The target is an acyl carrier protein from Acetobacter: MNSELISKKLIRVFCEAFPSLTKESAPDATIDNTPGWDSLATLTLFTLIEERMGIKIGYDSLTTVKSFSDIKKEIEKEVK

The starting binder is a nanobody (VHH): EVQLVESGGGLVQAGGSLRLSCVASGIDVSANLIAWYRQPPGNERDWVATIHRDILLYADSVKGRFTVSRDNAKNTLYLQMNSLEPEDTATYYCWDFKSRIWGQGTLVTVSS

Predicted structure:
């Protein structure tokens, strides 16, 4: 339940941040397959996650997250 | 009402320096994600640099040459541009992520 809700909300965040993504493609997004995913985009994702989901991911993760899945894992750590 | 006003643009020779300012009202530069973008003639806007809280990010093309900073008392962001190249010629904008508001821009021309 919570993991599925996290995925649904995070999909919306990714589609907002990256126009090339759809609800179907967002869960598979990586830095390597998503045009425009630079360090600004990662910071923007973290800012949107805080704004839309109320979850603050530590900025130490800015250089380590490389995919939708990585960011979902970081969110799950914060909601425990 | 959110407003961002850029200034400090002008004509400079390659190798030179300029300092741009972005004066904000209606938002707090210390709390908001605010970014510098630039639009070269005939091209799309490109991200240049961002400051958010203690995090400073730069595009690869400007790392080591440009420095972003802020003065909270004046509610102002700065972009210090050193070792300028003709490819840095553009209109420079600041942008507030939360409000989605752009400034009017300031033109920087770098001659060879």
């Amino acid at each position: 339940m919570n993991s599925e809700l996290i995925s649904k909300k995070l999909i919306r965040v990714f589609c907002e941040a990256f126009p090339s993504l759809t609800k179907e493609s967002a869960p598979d997004a990586t830095i390597d397959n998503t045009p425009g995913w630079d360090s600004l985009a990662t910071l923007t994702l973290f800012t949107l996650i805080e704004e839309r989901m109320g979850i603050k991911i530590g900025y130490d993760s800015l250089t380590t997250v490389k995919s939708f899945s990585d960011i979902k894992k970081e969110i799950e750590k914060e909601v425990k | 009402e959110v407003q961002l006003v850029e200034s400090g643009g002008g004509l400079v020779q390659a190798g030179g320096s300029l300092r741009l300012s972005c004066v904000a009202s209606g938002i707090d530069v210390s709390a908001n994600l605010i970014a510098w973008y630039r639009q070269p003639p005939g091209n799309e806007r490109d991200w240049v640099a961002t400051i958010h809280r203690d995090i400073l990010l730069y595009a690869d093309s400007v790392k080591g040459r440009f420095t972003v900073s802020r003065d909270n008392a004046k509610n102002t962001l700065y972009l210090q541009m050193n070792s300028l190249e003709p490819e840095d010629t553009a209109t420079y904008y600041c942008w507030d992520f939360k409000s989605r508001i752009w400034g009017q821009g300031t033109l920087v021309t770098v001659s060879s």

The site is mostly helical. It combines the target's hydrophobic L40, L43, L48, Y59 and L62, polar S39, T44 and T47, and charged E16, E50, E51 and R52, with D38 in a loop. All structures and effects here come from computation, not experiment.

Numbering runs sequentially along each chain, without an antibody scheme. Mutations are always in the binder, and each mutant is made from and compared with the template, the best design so far.

Could H52R+R53M+L57S cost the binder some of its grip on the target?

Prediction: Yes, the grip loosens. In the template's CDR2, H52 hydrogen-bonds to target Y59, R53 forms a salt bridge with target E50, and L57 rests against target S39 and L43. Methionine cannot keep that bridge and serine offers little hydrophobic surface, but the mutant has no reliable modelled pose, and no single mutation can be blamed.

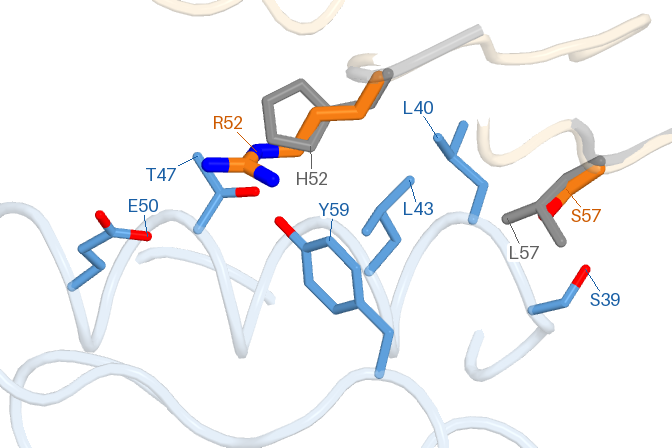
H52R and L57S overlaid on the template's pose near target S39, L43 and Y59, with old side chains gray, new ones orange and target residues blue. Only one of the repeated predictions is pictured each time, with dashes for its possible hydrogen bonds; the text follows the consensus of the predictions, so the two can differ.

Does T50I+L57F+F97W do anything to binding at all?

Prediction: Yes, it weakens it. Binder T50 originally meets target L40, L57 meets target S39 and L43, and F97 in CDR3 covers target T44, T47 and L48. Every replacement is larger, so crowding is plausible, though the mutant's placement is too uncertain to show it.

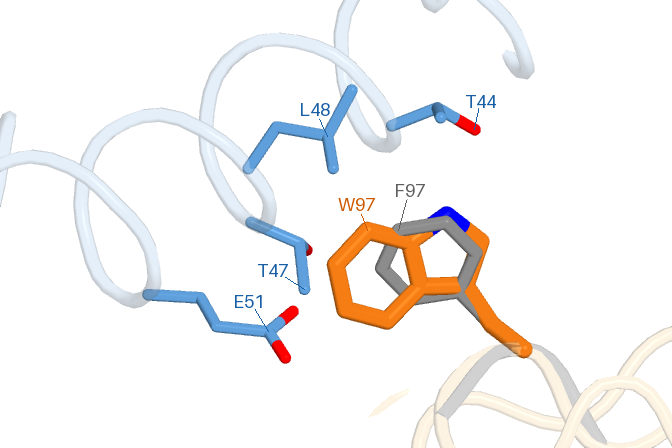
F97W overlaid on the template's pose beside target T44, T47 and L48.

If L57F were made alone, would you call the result a stronger or weaker binder?

Prediction: Weaker. No dependable pose emerges. The space beside target S39 and L43 may suit a leucine better than a broad, rigid ring.

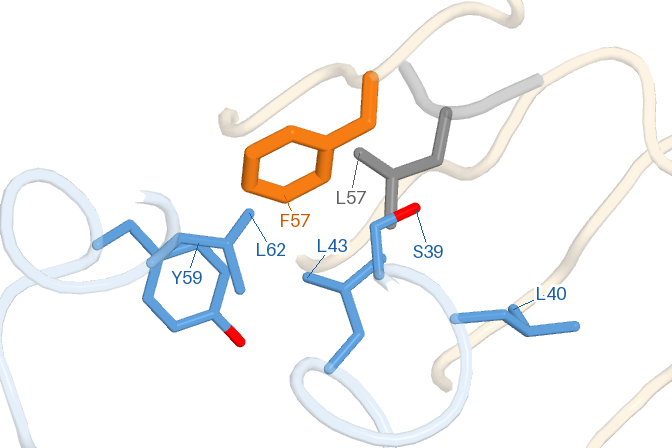
L57F beside target S39, L40 and L43.

Suppose the template acquires H52Y+F97T. Which direction would binding move?

Prediction: Upward, most likely. Binder Y52 gives up histidine's contact and hydrogen bond with target Y59 and lies against target L43 and T47. The small T97 only grazes target T44, but the binder's framework gains contact, A35 and Y37 with target L40 and W47 with target S39. Binder R100 also no longer sits near the like-charged target R52. The binder may be settling differently, and both mutations enter the template.

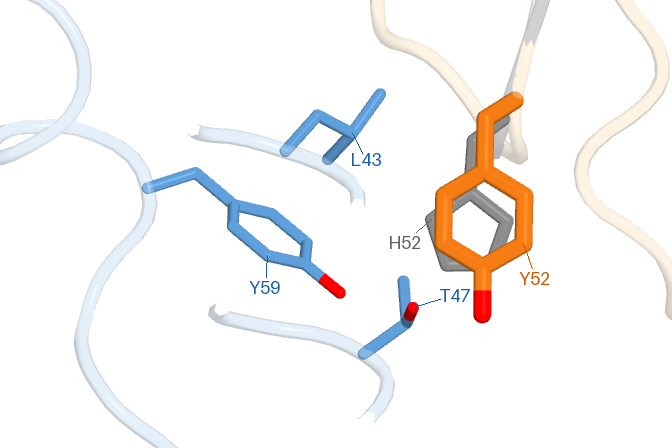
H52Y with target L43, T47 and Y59.

Does L33Q make the binder–target association less stable?

Prediction: Yes, much less stable. In this template, L33 of CDR1 leans on target L43 and T44, whereas the mutant cannot be placed with confidence. A polar amide may find no suitable partners in this arrangement.

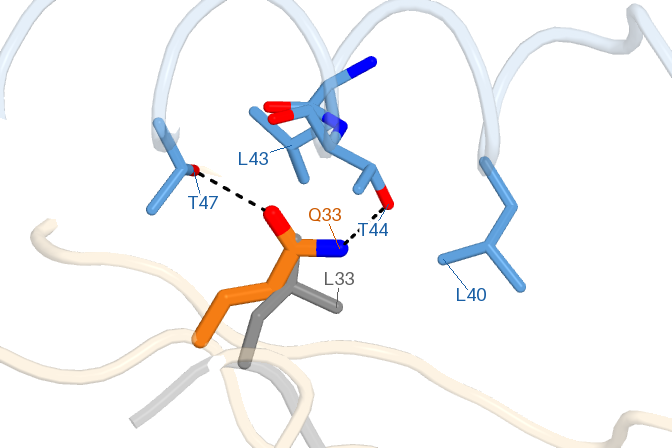
L33Q near target L43, T44 and T47.

Could T50V+K98L loosen the binder's hold?

Prediction: No, the hold stays about as before. Binder V50 touches target L40 as threonine does, while L98 in CDR3 replaces lysine's salt bridge to target E51 with plain contact. Binder W47 trades its contact with target S39 for a hydrogen bond to target D38, and binder L33 and Y52 reach target T47 and Y59, respectively. Gains and losses may cancel, and the template is unchanged.

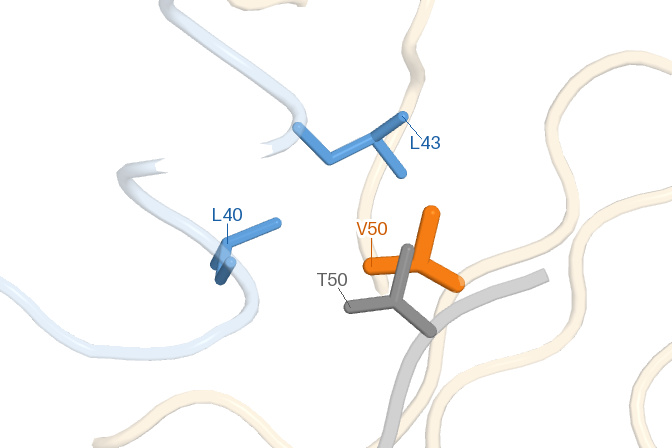
T50V beside target L40 and L43.

Does R100N have any effect on binding?

Prediction: Yes, it weakens it. The template's R100, in CDR3, hydrogen-bonds to the backbone of target E16. Asparagine is uncharged and probably too short to reach, although the mutant's pose is unresolved.

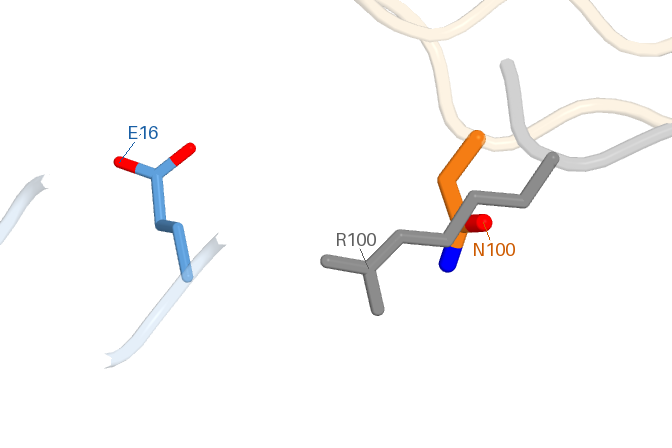
R100N with target E16.

With L56E+T97L+K98L, would you expect a stronger or weaker binder?

Prediction: Stronger. Binder L97 spreads across target T44, T47 and L48, where threonine hardly makes contact. L98 again touches target E51 without a salt bridge, and binder position 56 has no lasting contact before or after. Binder L33 gains target T47, while A35 loses target L40, W47 loses target S39, and R53 loses a hydrogen bond to target Y59. Filling the space at 97 is a plausible reason for the gain, but it is not tested alone. All three mutations carry forward.

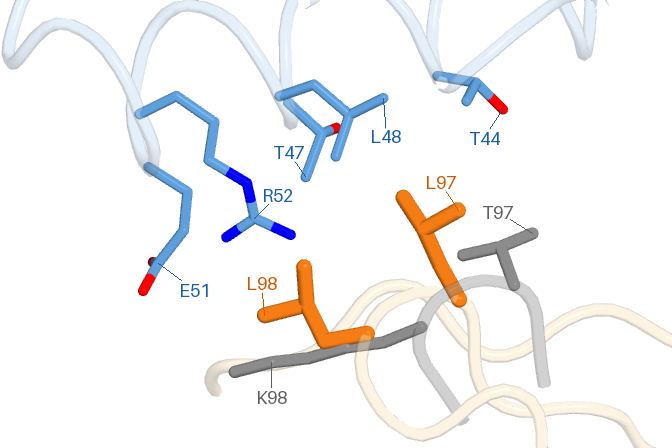
T97L and K98L along target T44, T47, L48 and E51.

If the template now acquires T50V alone, which way would binding go?

Prediction: Upward, most likely. Valine is about the size of threonine but has a methyl in place of the hydroxyl, and it touches target L43 as well as L40. Binder W47 also gains a hydrogen bond to target D38. A nonpolar group seems to suit these leucines, though the benefit is not apparent in the earlier pairing with K98L. V50 is kept.

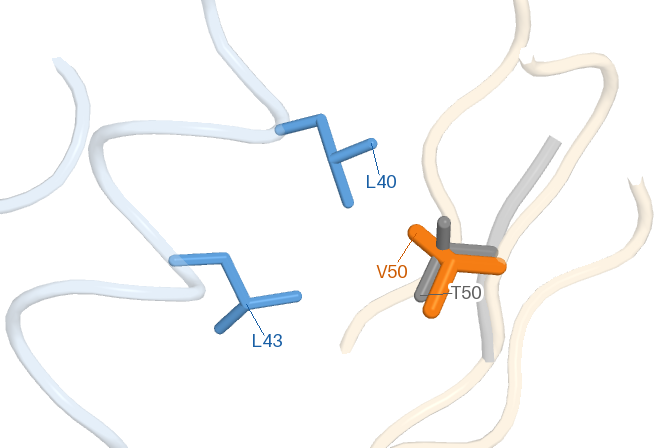
T50V against target L40 and L43.

Does L98Y destabilize the association?

Prediction: Yes, greatly. Tyrosine touches target E51 just as leucine does, and the hydrogen bond from binder W47 to target D38 disappears. The contacts do little to explain so large a drop.

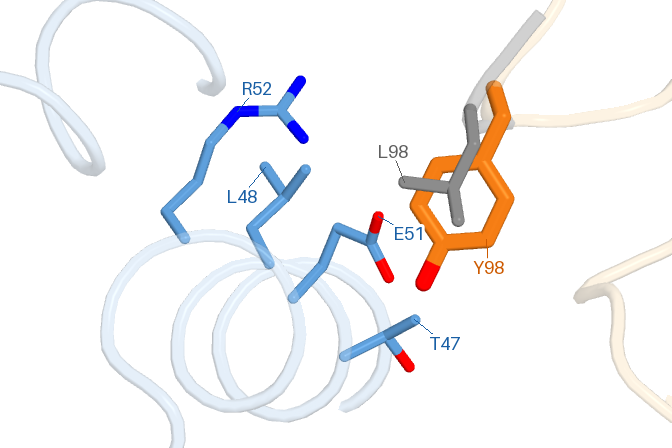
L98Y near target T47, L48 and E51.

Could L33Q cost the present template some of its grip?

Prediction: No, the grip tightens greatly. Glutamine keeps leucine's contacts with target L43 and T47 and adds hydrogen bonds to target T44 and T47, while binder Y52 gains one to target E50. The same mutation is strongly unfavorable earlier, before L56E, T97L, K98L and T50V. Those changes may position the amide where the threonines can satisfy it, repaying the cost of burying a polar group. Q33 joins the template.

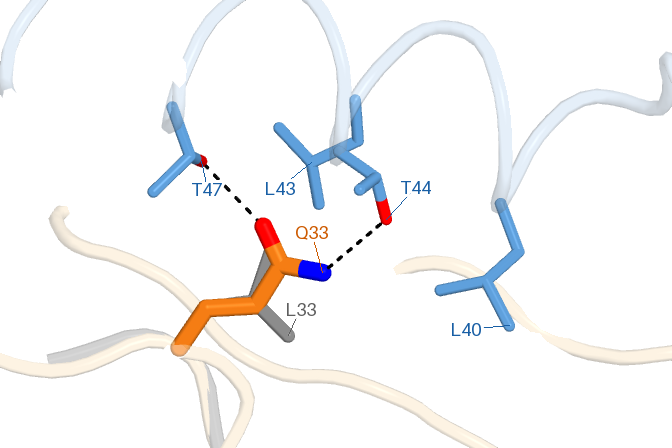
L33Q with target L43, T44 and T47.

Does Q33S+L98Y change binding at all?

Prediction: Yes, it weakens it sharply, and no trustworthy pose remains. Serine is probably too short to reproduce glutamine's bonds to target T44 and T47. However, L98Y, beside target E51, is already damaging alone in an earlier template, so serine's share is unknown.

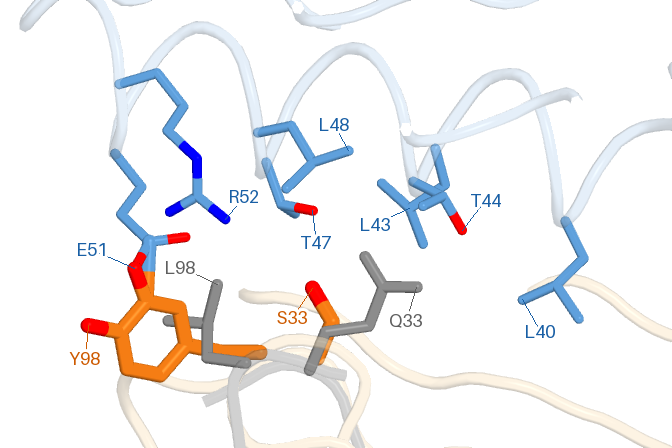
Q33S and L98Y near target T44, T47 and E51.

If L98Y were made with Q33 left in place, would the binder be stronger or weaker?

Prediction: Far weaker. The ring touches target T47 in addition to E51, so more contact is no guarantee of improvement. Tyrosine fares badly in both templates, perhaps because of its bulk, though the contacts reveal no clear cause.

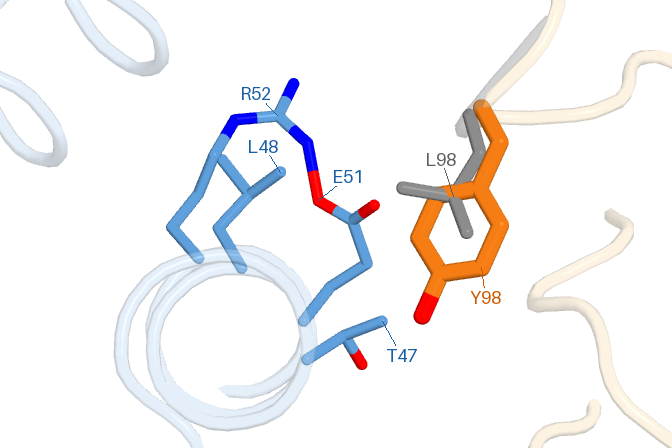
L98Y beside target T47 and E51.

Imagine the template acquires I55F. In which direction would binding shift?

Prediction: Downward, most likely. Binder I55 in CDR2 nestles among target L43, Y59 and L62. Phenylalanine retains only Y59, and binder R53 loses its packing against that same tyrosine. The ring appears to fit this hydrophobic patch less well than the branched side chain.

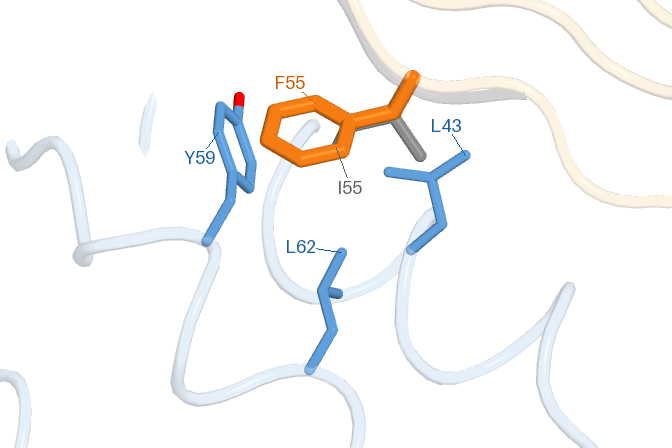
I55F with target L43, Y59 and L62.

Does L97P make the complex less stable?

Prediction: Yes, far less stable. Leucine covers target T44, T47 and L48, whereas the proline mutant has no convincing pose. Proline has less reach, lacks a backbone NH and restricts the chain, so it may distort CDR3 as well as uncover the patch.

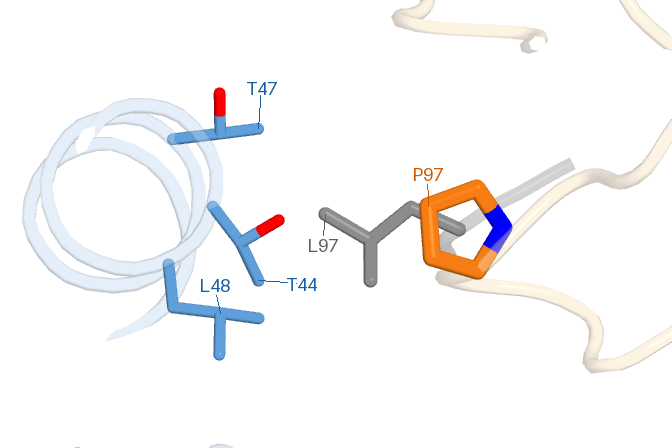
L97P overlaid on the template's pose near target T44, T47 and L48.

Could L98R+R100K cost the binder some grip?

Prediction: Yes, the grip loosens. Binder R98 turns leucine's contact with target E51 into a salt bridge, and K100 keeps arginine's bridge to target E16, but binder Y52 loses its hydrogen bond to target E50. Exposed charge pairs often gain little because water competes for them, which may apply here. The two mutations' effects cannot be separated.

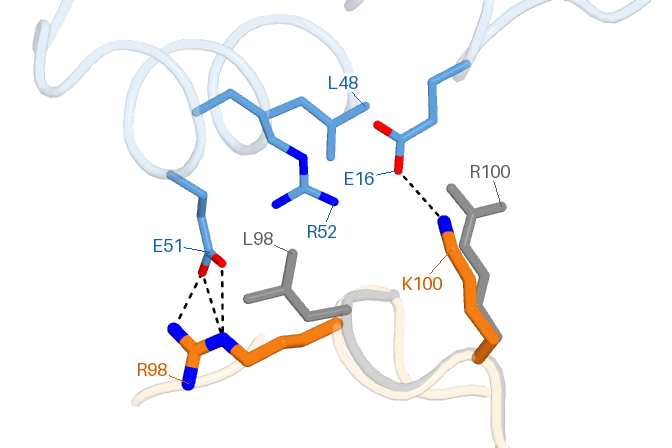
L98R and R100K with target E16 and E51.

Does Y52F+L57V+L97V make any difference to binding?

Prediction: Yes, it weakens it greatly. Binder F52 stays against target L43 and T47 and adds Y59, but lacks the hydroxyl that bonds to target E50. V57 keeps target S39 but loses L43, and V97 loses target L48 and merely brushes T44 and T47. Binder I55 also slips off target L43, while L98 gains target T47. Each mutation trims a side chain, and together they probably leave the interface underfilled.

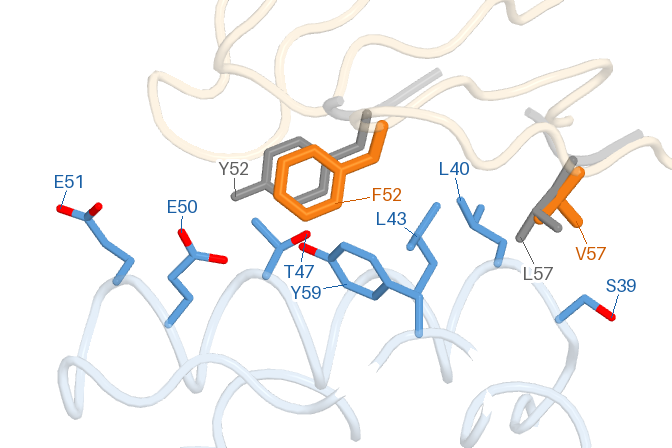
Y52F and L57V near target S39, L43, T47, E50 and Y59.

If R53K were made, would you call the binder stronger or weaker?

Prediction: Neither; it is comparable to before. Lysine keeps the salt bridge to target E50 and, like arginine, sits near the positive target K56. It loses the hydrogen bond and packing with target Y59 at no evident cost, suggesting that charge matters more here. The template retains R53.

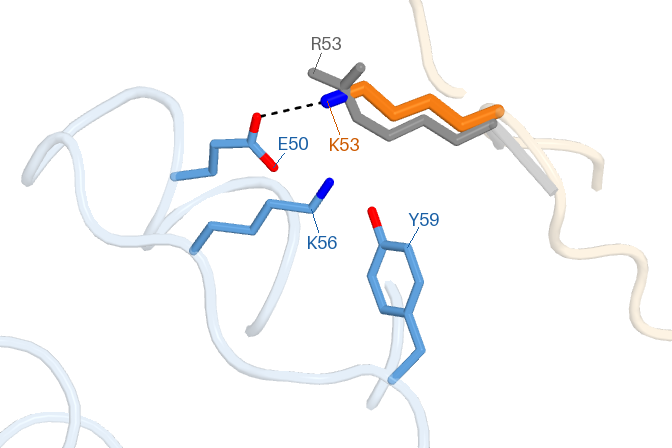
R53K with target E50, K56 and Y59.

Were the template to acquire N32H+D54E, which direction would binding move?

Prediction: Upward, most likely. In CDR2, the longer E54 reaches target Y59, where aspartate has no steady contact. Binder position 32 in CDR1 makes no persistent contact as either residue. The added reach may help, but an indirect effect of H32 cannot be excluded. Both mutations are kept.

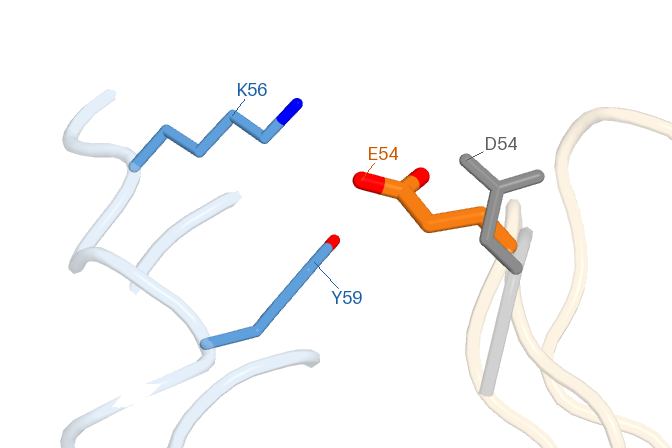
D54E near target K56 and Y59.

The N32H+D54E mutant is the best design overall. It has a confidently modelled interface and is predicted to bind far better than the start, from which it differs by N32H+L33Q+T50V+H52Y+D54E+L56E+F97L+K98L.

Its sequence is: EVQLVESGGGLVQAGGSLRLSCVASGIDVSAHQIAWYRQPPGNERDWVAVIYREIELYADSVKGRFTVSRDNAKNTLYLQMNSLEPEDTATYYCWDLLSRIWGQGTLVTVSS

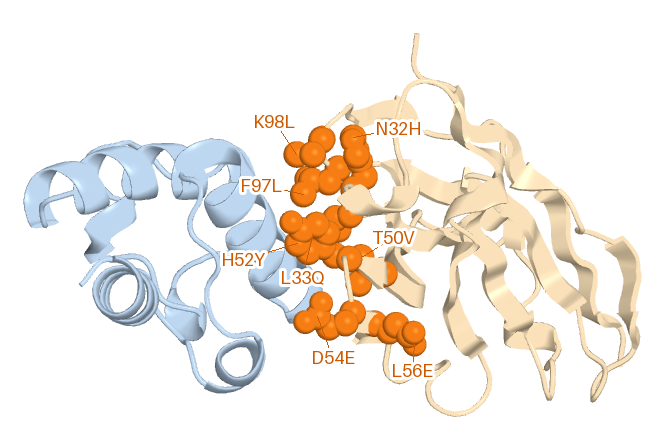
The whole final complex, with the target pale blue, the binder pale orange and side chains that differ from the start as orange spheres.

For this target, the predictions favor a hydrophobic center of medium-sized aliphatic side chains: binder V50 against target L40 and L43, I55 against target L43, Y59 and L62, L57 against target S39 and L43, and L97 across target T44, T47 and L48. At binder position 98, the best designs carry leucine, even though it faces the acidic target E51.

Around that center, they favor polar groups with well-placed partners. Binder Q33 bonds to target T44 and T47, but helps only in the later template. Binder Y52 combines packing with a hydrogen bond to target E50, framework W47 bonds to target D38, and E54 rests against target Y59. Long, positive side chains suit binder position 53, where arginine or lysine pairs with target E50, and position 100, where arginine pairs with target E16.

The predictions disfavor phenylalanine at binder positions 55 and 57, tyrosine at 98, proline at 97, asparagine at 100, and trimming 52, 57 and 97 together. They also show that a mutation rejected in one template can be worth another try once its surroundings change.